The target was a carrier domain-containing protein from Pseudomonas, with the sequence: MEDKVLRLIEEAMEADEGSLSRGQNLDWDSIAVLTFMSLADEHLGKTLAANRLNGCKTVDDVITLVTEQ

The starting binder was an antibody Fv with these heavy and light variable domains: VH: QVQLQQPGSELVRPGASVKLSCKASGYTFTGYFMHWVKQRPGQGLEWIGNIFPGDGDTNYNEKFKRKATLTVDTSSNTAYMELSSLTSEDSAVYFCTVGRDGYWGQGTSVTVSS VL: DVVMTQTPLSLPVSLGDQASISCRSSQSLLGRAGGNFLHWYLQKPGQSPKLLIYKASKLASGVPDRFSGSGSGTDFTLKISRVEAEDLGVYFCSQAWIYSSTFGGGTKLEIK

This is the structural model for those sequences.
């Protein structure tokens, strides 16, 4: 789960595959957030709110948000 | 470092199926997408699809969606591609590749003999 | 579907020549962050493709600096400043995202 979330964040941010780490600060724009929401719905089966994602400061924050039930 | 080991060749009959293997080592197998690529003799490369070994999620090029089936065995760090209903059009070299730093297997040459 | 068109199909050269290979895509490969999702591979006879250049202009690890990539959007060029025997083979451009990938038809770099 966690590694897949990393790959999808990288795709949404247009970063190189494998370039992000969990503790890294996440400086992404609103288009990257919307792209990640779409990827998460399609490939993780998760419906995430943009306002919750906009509140994430690190890659770890996103992973935590995705793994919540 | 990263290695992707594939058998060298497979000889198969028309109408049969074949299951190609790709054994991975030197990286976290479950952490990166594994891609498959077809190369016919004297022709270019075609992307078949990928699989994420950590959860088995697959994505296919529409052209190959009814031809190829991608699976993994995480206990042996091995990815598989099954090609069904083989015809001469399926005679090709098939590569597995991991997107991180562009690592490729040596390819398996599949020959479908009439 | 993204179509990748390479020219020329065959490029005969003498060792030490410059070489220039063109790749054109049917859709812009320029991402929102300003990177171009266009990659170049070299396939030597009997070998698998090897990554040379990623995101149009970035050299892969271990690739000599006589290789360079340029271009943006739909038109891309690979250049070799001085061709060496180890550079001979078939060059492919590719468009790649995690869920979709397309390759050009290839350019064979060969000795005159």
């Amino acid at each position: 789960m966690e590694d897949k979330v990393l790959r999808l964040i990288e795709e949404a941010m247009e970063a190189d595959e494998g370039s992000l780490s969990r503790g890294q600060n996440l400086d992404w724009d609103s288009i990257a957030v919307l792209t990640f929401m779409s990827l998460a719905d399609e490939h993780l089966g998760k419906t995430l709110a943009a306002n919750r994602l906009n509140g994430c400061k690190t890659v770890d924050d996103v992973i935590t948000l995705v793994t919540e039930q | 470092q990263v290695q992707l080991q594939q058998p060298g060749s497979e000889l198969v009959r028309p109408g049969a199926s074949v299951k190609l293997s790709c054994k991975a080592s030197g990286y976290t197998f479950t952490g990166y997408f594994m891609h498959w690529v077809k190369q016919r003799p004297g022709q270019g490369l075609e992307w078949i699809g990928n699989i994420f070994p950590g959860d088995g999620d697959t994505n296919y090029n529409e052209k190959f969606k009814r031809k190829a089936t991608l699976t993994v065995d995480t206990s042996s760090n091995t990815a598989y591609m099954e090609l069904s209903s083989l015809t001469s059009e399926d005679s090709a070299v098939y590569f597995c590749t991991v997107g991180r730093d562009g690592y490729w297997g040596q390819g398996t040459s599949v020959t479908v003999s009439s | 579907d993204v179509v990748m068109t390479q020219t020329p199909l065959s490029l005969p050269v003498s060792l030490g020549d410059q070489a220039s290979i063109s790749c054109r895509s049917s859709q812009s490969l320029l991402g929102r962050a300003g990177g171009n999702f266009l990659h170049w591979y070299l396939q030597k006879p009997g070998q698998s493709p090897k990554l040379l250049i990623y995101k149009a202009s970035k050299l892969a690890s271990g690739v000599p600096d006589r290789f360079s990539g340029s271009g943006s959007g739909t038109d891309f060029t690979l250049k070799i400043s001085r061709v060496e025997a180890e550079d001979l083979g078939v060059y492919f451009c590719s468009q790649a995202w995690i869920y979709s990938s397309t390759f050009g038809g290839g350019t064979k770099l060969e000795i005159k």

Residues are numbered sequentially along each chain shown. Those marked heavy or light belong to the binder, and all others to the target. Every structure and binding outcome described here was predicted computationally, and none was measured.

The site ran along a helical stretch bearing Asp3, Lys4, Arg7 and Glu11 into an acidic loop containing Glu14, Asp16 and Glu17, and took in further helical surface at Ile31, Leu39 and His43. In the starting design, CDR-H1 lay against Arg7, CDR-H2 covered Asp3 and Lys4, and CDR-H3 reached Glu17. CDR-L1 and CDR-L2 met the acidic loop, while CDR-L3 extended from Glu11 to His43. Each trial was made from, and compared with, the best design so far, termed the incumbent.

## Trial 1

Our model estimated that heavy F52Q/D57S with light Y54R/Y99I greatly diminished binding. Heavy Phe52 had rested on Asp3 and Lys4, and heavy Asp57 had formed a salt bridge with Lys4. Light Tyr99 had covered Leu8, Leu39 and His43, whereas light Tyr54, in the framework, only grazed Asp16. The variant could not be placed reliably on the target, so its new contacts were unknown, and the starting design was kept.

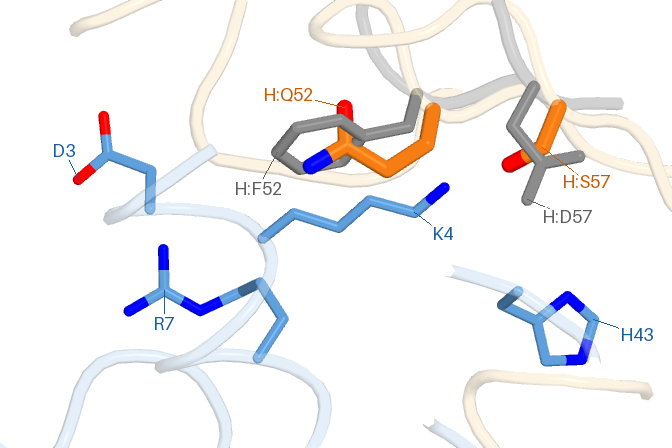
Heavy F52Q/D57S superimposed on the incumbent's pose, with old side chains in gray, new ones in orange, and target Asp3, Lys4, Arg7 and His43 in blue. Each close-up shows one of several predicted models, with close polar atoms joined by dashes; the discussion ignores those that don't recur across predictions.

## Trial 2

When heavy F33W was introduced, the predicted complex was tighter. Like the phenylalanine before it, this CDR-H1 tryptophan lay against Arg7, and it added a backbone hydrogen bond to Glu17. Heavy Phe52 also came against Arg7, although light Trp97 loosened from Glu11 and Glu14 and light Ile98 lost its backbone hydrogen bond to Glu11. The larger indole ring may have offered a better surface for the arginine's flat, charged end. This variant became the incumbent.

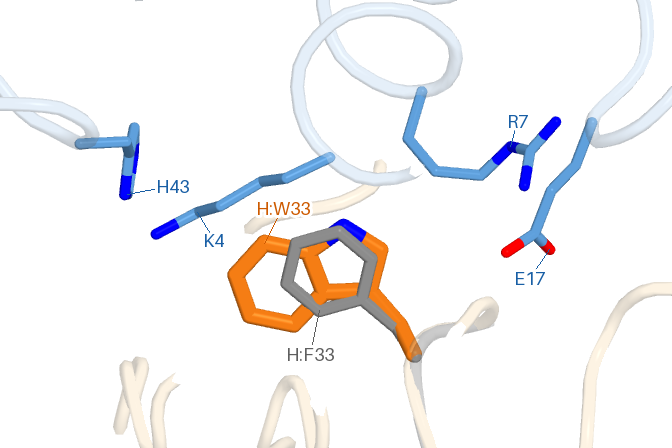
Heavy F33W with target Lys4, Arg7, Glu17 and His43.

## Trial 3

For this binder, heavy Y32Q was predicted to hinder binding severely. The CDR-H1 tyrosine had packed against Arg7 and Glu17, but glutamine merely brushed Arg7. The contacts gained in the previous trial disappeared, as did the packing of light Tyr99 on His43, although light Ile98 recovered its bond to Glu11. The ring probably supported its neighbours as well as covering the target, and it was retained.

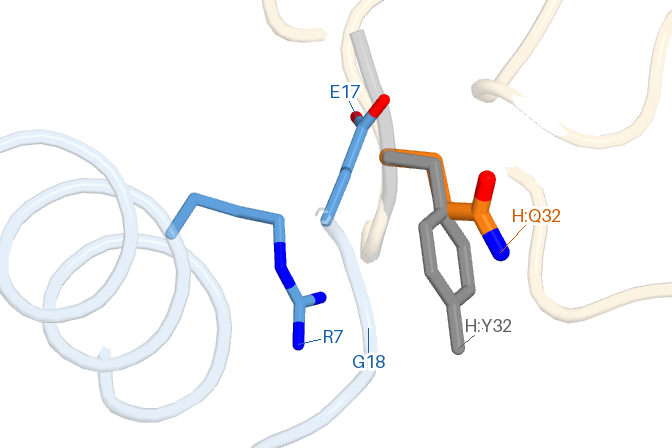
Heavy Y32Q with target Arg7, Glu17 and Gly18.

## Trial 4

The variant combining heavy G31R with light R32Y/Y54R/K58M performed far worse than the incumbent in the prediction. Heavy Arg31 kept the glycine's backbone hydrogen bond to Arg7 and added a salt bridge to Asp3, while light Arg54 formed one with Asp16. Light Tyr32 preserved the arginine's backbone bond to Glu14 and its contact with Ile31, but packed against Met13 in place of Glu14. Light position 58 had no lasting contact before or after. These contacts did not explain the decline, and the variant was discarded.

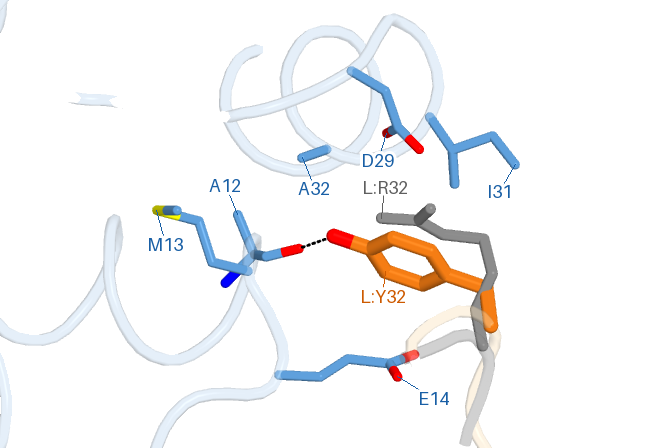
Light R32Y with target Ala12, Met13, Glu14, Asp29, Ile31 and Ala32.

## Trial 5

Carrying heavy Y32L/F52Y/D57L/G99K, the binder was greatly impaired in computed binding, and the incumbent stood. The mutations removed the ring of heavy Tyr32, added a hydroxyl to heavy Phe52, and put lysine where heavy Gly99 had skimmed Glu17. They also removed the carboxylate of heavy Asp57, which had paired with Lys4 and hydrogen-bonded to His43. No dependable pose emerged, though the loss of heavy Tyr32 was a plausible contributor given trial 3.

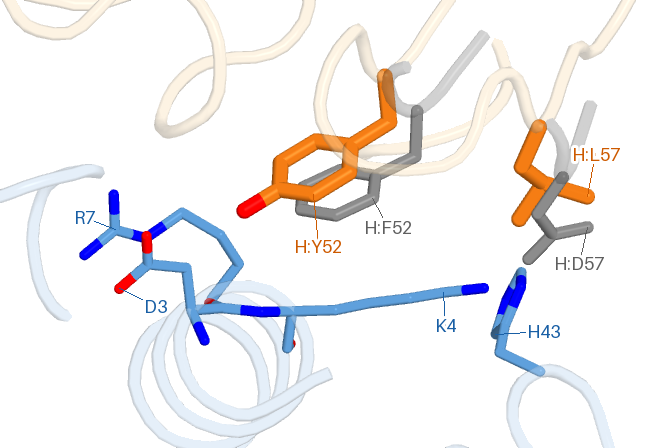
Heavy F52Y/D57L with target Asp3, Lys4, Arg7 and His43.

## Trial 6

Heavy F52L with light G31L was estimated to diminish binding sharply and was not carried forward. Heavy Phe52 had spanned Asp3, Lys4 and Arg7, while light Gly31 had scarcely reached Glu14. The variant's position on the target was uncertain. Leucine may have been a poor substitute for a flat ring, but replacing a flexible glycine could equally have disturbed CDR-L1.

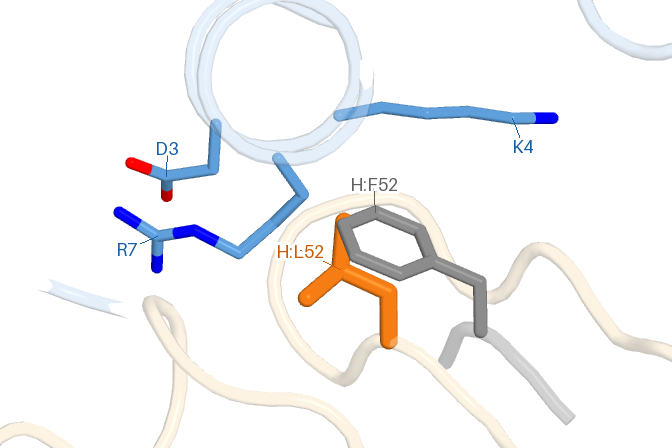
Heavy F52L with target Asp3, Lys4 and Arg7.

## Trial 7

When light R32K/A33P/Y54R/Y99H was introduced, the modelled complex was weaker. Light Arg32 and light Ala33 had each held Glu14 through packing and a backbone hydrogen bond; the lysine now hardly met it, and the proline, which lacks an amide hydrogen, lay against Thr35 instead. Light His99 only grazed Leu39, where tyrosine had engaged both Leu39 and His43, and heavy Phe52 left Arg7. These losses apparently outweighed a salt bridge from light Arg54 to Asp16 and new backbone bonds to Glu11 and Glu17. The incumbent was kept.

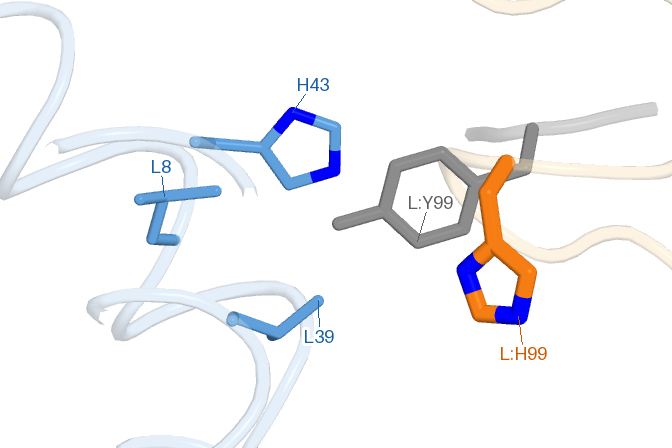
Light Y99H with target Leu8, Leu39 and His43.

## Trial 8

For this binder, heavy D57Q with light F37R/K58H/Y99S strongly hindered predicted binding and was set aside. Heavy Gln57 hydrogen-bonded to Lys4 and His43 but lacked the aspartate's salt bridge. Light Ser99 gave up Leu39 and His43 for a marginal contact with Glu42. Light Arg37 exchanged the phenylalanine's packing on Glu14 for a salt bridge with Glu11, and light position 58 again made no stable contact. Despite some added packing on Gly18 and Glu11, the lost charge beside Lys4 and the shortened CDR-L3 side chain may both have been costly.

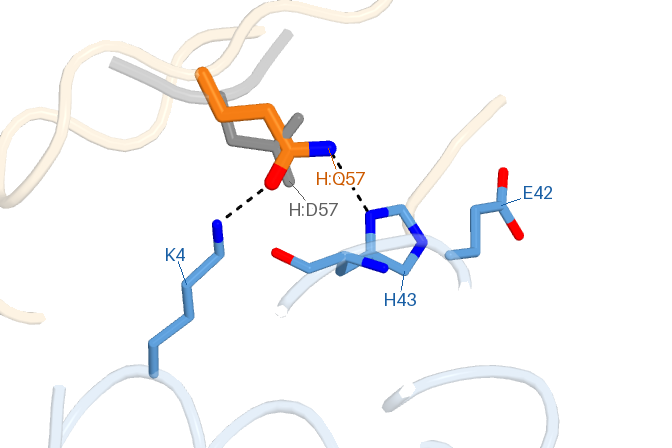
Heavy D57Q with target Lys4, Glu42 and His43.

## Trial 9

The variant with heavy D57L/G99A/R100K and light K55N was computed to perform far worse than the incumbent, which remained in place. Heavy Gly99 and heavy Arg100 had made only glancing contact with Glu17. By contrast, heavy Asp57 had paired with Lys4, and light Lys55 had paired with Asp16 while hydrogen-bonding to the Glu14 backbone. Removal of these complementary charges seemed the likelier cause, but there was no reliable pose to confirm it.

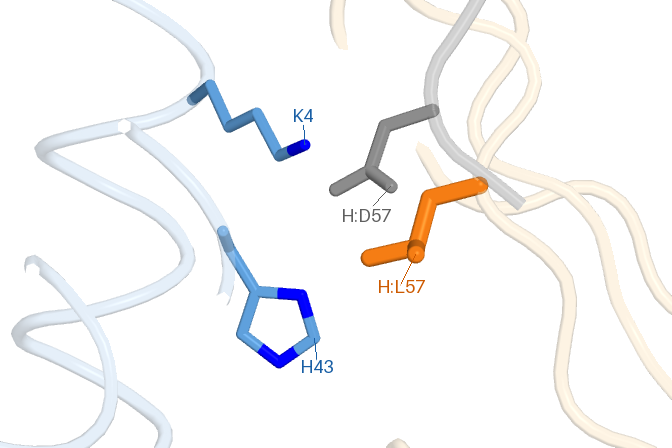
Heavy D57L with target Lys4 and His43.

## Trial 10

Carrying heavy F52G alone, the binder was severely impaired in predicted binding and could not be positioned with confidence. Glycine left no side chain to cover Asp3, Lys4 and Arg7, and may also have made CDR-H2 more flexible. This trial isolated the importance of heavy Phe52, previously changed only in combinations, and the ring was retained.

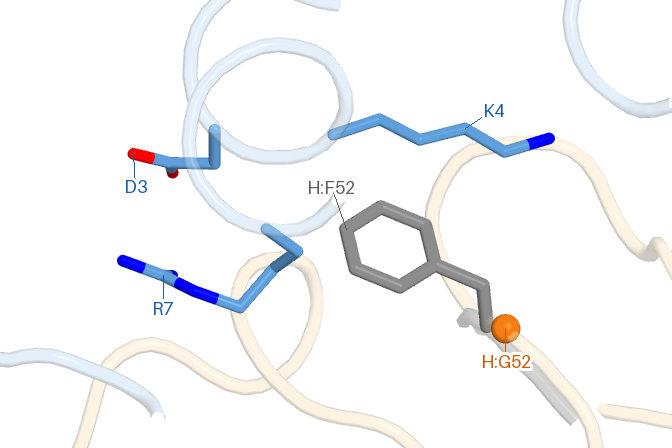
Heavy F52G superimposed on the incumbent's pose, with target Asp3, Lys4 and Arg7.

## Trial 11

Our model estimated that heavy G31Y/D55S greatly diminished binding, so the incumbent was unchanged. Heavy Gly31 had made a backbone hydrogen bond to Arg7, and heavy Asp55 a salt bridge with Lys4. Serine could not supply that charge, and a bulky residue may have been unwelcome at heavy position 31, as was also possible in trial 4. No trustworthy pose was obtained, and the two effects could not be separated.

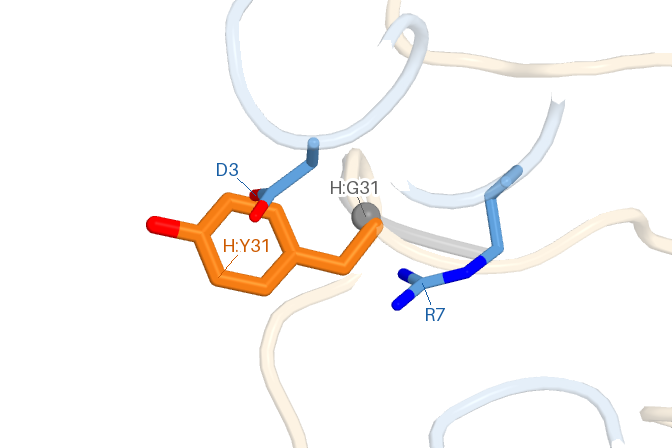
Heavy G31Y superimposed on the incumbent's pose, with target Asp3 and Arg7.

## Trial 12

When heavy G99R and light A33T/W97T/Y99K were introduced, the predicted complex was tighter. Light Thr33 kept the alanine's contacts with Glu14 and added a hydrogen bond, as suits a hydroxyl near an acidic residue. Light Lys99 surrendered the tyrosine's contact with Leu39 and its hydrogen bond to His43, but lay along Glu42 and His43 and formed a salt bridge with Glu42. Heavy Arg99 and light Thr97, like their predecessors, only brushed Glu17 and Glu11, respectively. Light Ile98 regained its backbone bond to Glu11, while heavy Trp33 lost its own to Glu17. The new polar contacts plausibly explained the gain, although no mutation was tested alone. All four entered the incumbent.

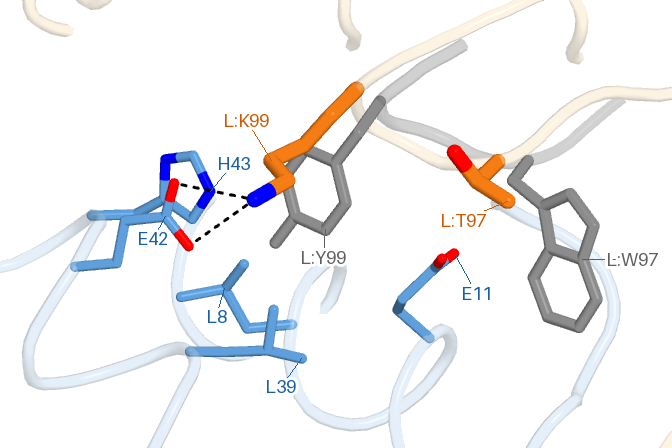
Light W97T/Y99K with target Leu8, Glu11, Leu39, Glu42 and His43.

## Trial 13

For this binder, light R32H/F37L was predicted to help binding. In CDR-L1, light His32 preserved the arginine's hydrogen bonds to Ala12 and Glu14 and its packing on Ile31 and Ala32. It lost a salt bridge with Asp29 but settled against Glu14. Light Leu37 rested on Glu14 as phenylalanine had, and heavy Arg100 gained a backbone hydrogen bond to Glu17. Together, the smaller side chains may have let the acidic loop seat more closely, and both were carried forward.

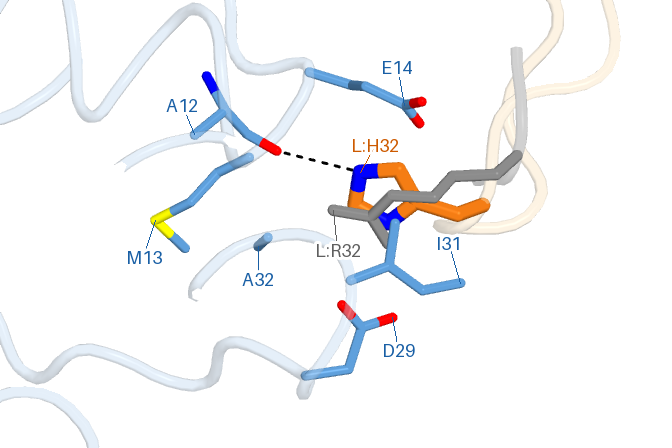
Light R32H with target Ala12, Met13, Glu14, Asp29, Ile31 and Ala32.

## Trial 14

The light K55R variant performed about on par with the incumbent in the prediction. This CDR-L2 arginine reproduced the lysine's salt bridge with Asp16 and hydrogen bond to the Glu14 backbone, adding packing on Ala15 and a bond to its backbone. The shared positive charge seemed to matter more than the extra contacts, and lysine was kept.

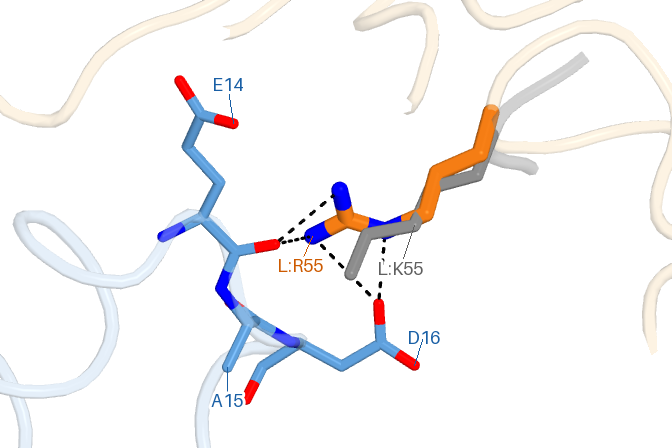
Light K55R with target Glu14, Ala15 and Asp16.

## Trial 15

Carrying heavy F52L/N59T and light T33P/K55Y, the binder was greatly impaired in modelled binding and did not replace the incumbent. Heavy Asn59 had been only a peripheral contact for Glu42 and His43. The other mutations removed the ring over Asp3 and Lys4, the hydrogen-bond donors of light Thr33 facing Glu14, and the charge opposite Asp16. Any of these could have contributed, but the pose was too uncertain to interpret.

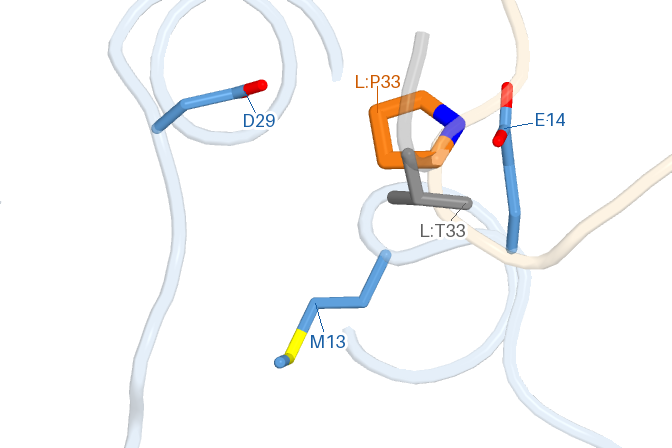
Light T33P superimposed on the incumbent's pose, with target Met13, Glu14 and Asp29.

## Trial 16

Heavy D55N was estimated to diminish binding sharply and was rejected. The aspartate had packed against Lys4 and formed a salt bridge with it, whereas the asparagine variant had no well-defined pose. Because asparagine is similar in size but neutral, the result suggested that the negative charge itself was needed.

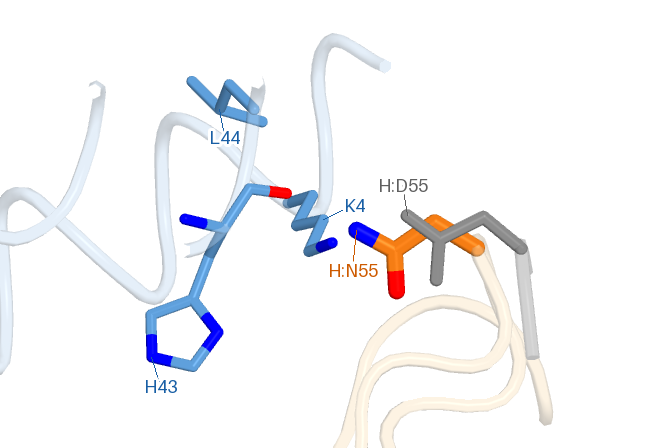
Heavy D55N superimposed on the incumbent's pose, with target Lys4, His43 and Leu44.

## The resulting interface

The best design overall came from trial 13 and was predicted to bind far better than the start, with a confidently modelled interface. It carried heavy F33W/G99R and light R32H/A33T/F37L/W97T/Y99K, giving the sequence: VH: QVQLQQPGSELVRPGASVKLSCKASGYTFTGYWMHWVKQRPGQGLEWIGNIFPGDGDTNYNEKFKRKATLTVDTSSNTAYMELSSLTSEDSAVYFCTVRRDGYWGQGTSVTVSS VL: DVVMTQTPLSLPVSLGDQASISCRSSQSLLGHTGGNLLHWYLQKPGQSPKLLIYKASKLASGVPDRFSGSGSGTDFTLKISRVEAEDLGVYFCSQATIKSSTFGGGTKLEIK

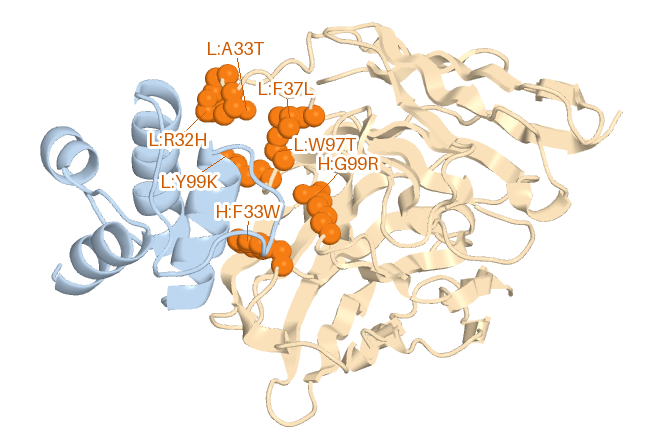
The whole final complex, with the target in pale blue, the binder in pale orange, and side chains that differ from the start as orange spheres.

On the heavy chain, the predictions favored aromatic side chains over the helix from Asp3 to Arg7: tyrosine at position 32, tryptophan at 33 and phenylalanine at 52. They also favored negative charge beside Lys4, shown directly for heavy Asp55 and suggested only by combined mutations for heavy Asp57.

On the light chain, they favored histidine at 32, threonine at 33 and leucine at 37 around Glu14, and lysine at 99 beside Glu42, although these arrived in groups. Either lysine or arginine served at light position 55, opposite Asp16.

The predictions argued most clearly against removing the rings of heavy Tyr32 and heavy Phe52 or neutralizing heavy Asp55. Bulky residues at heavy position 31, proline at light position 33 and arginine at light position 54 appeared only in unfavorable combinations, and so warranted caution. Additional salt bridges did not by themselves ensure better predicted binding; the favored designs all preserved the aromatic and acidic contacts around Lys4 and Arg7, together with hydrogen bonding to Glu14.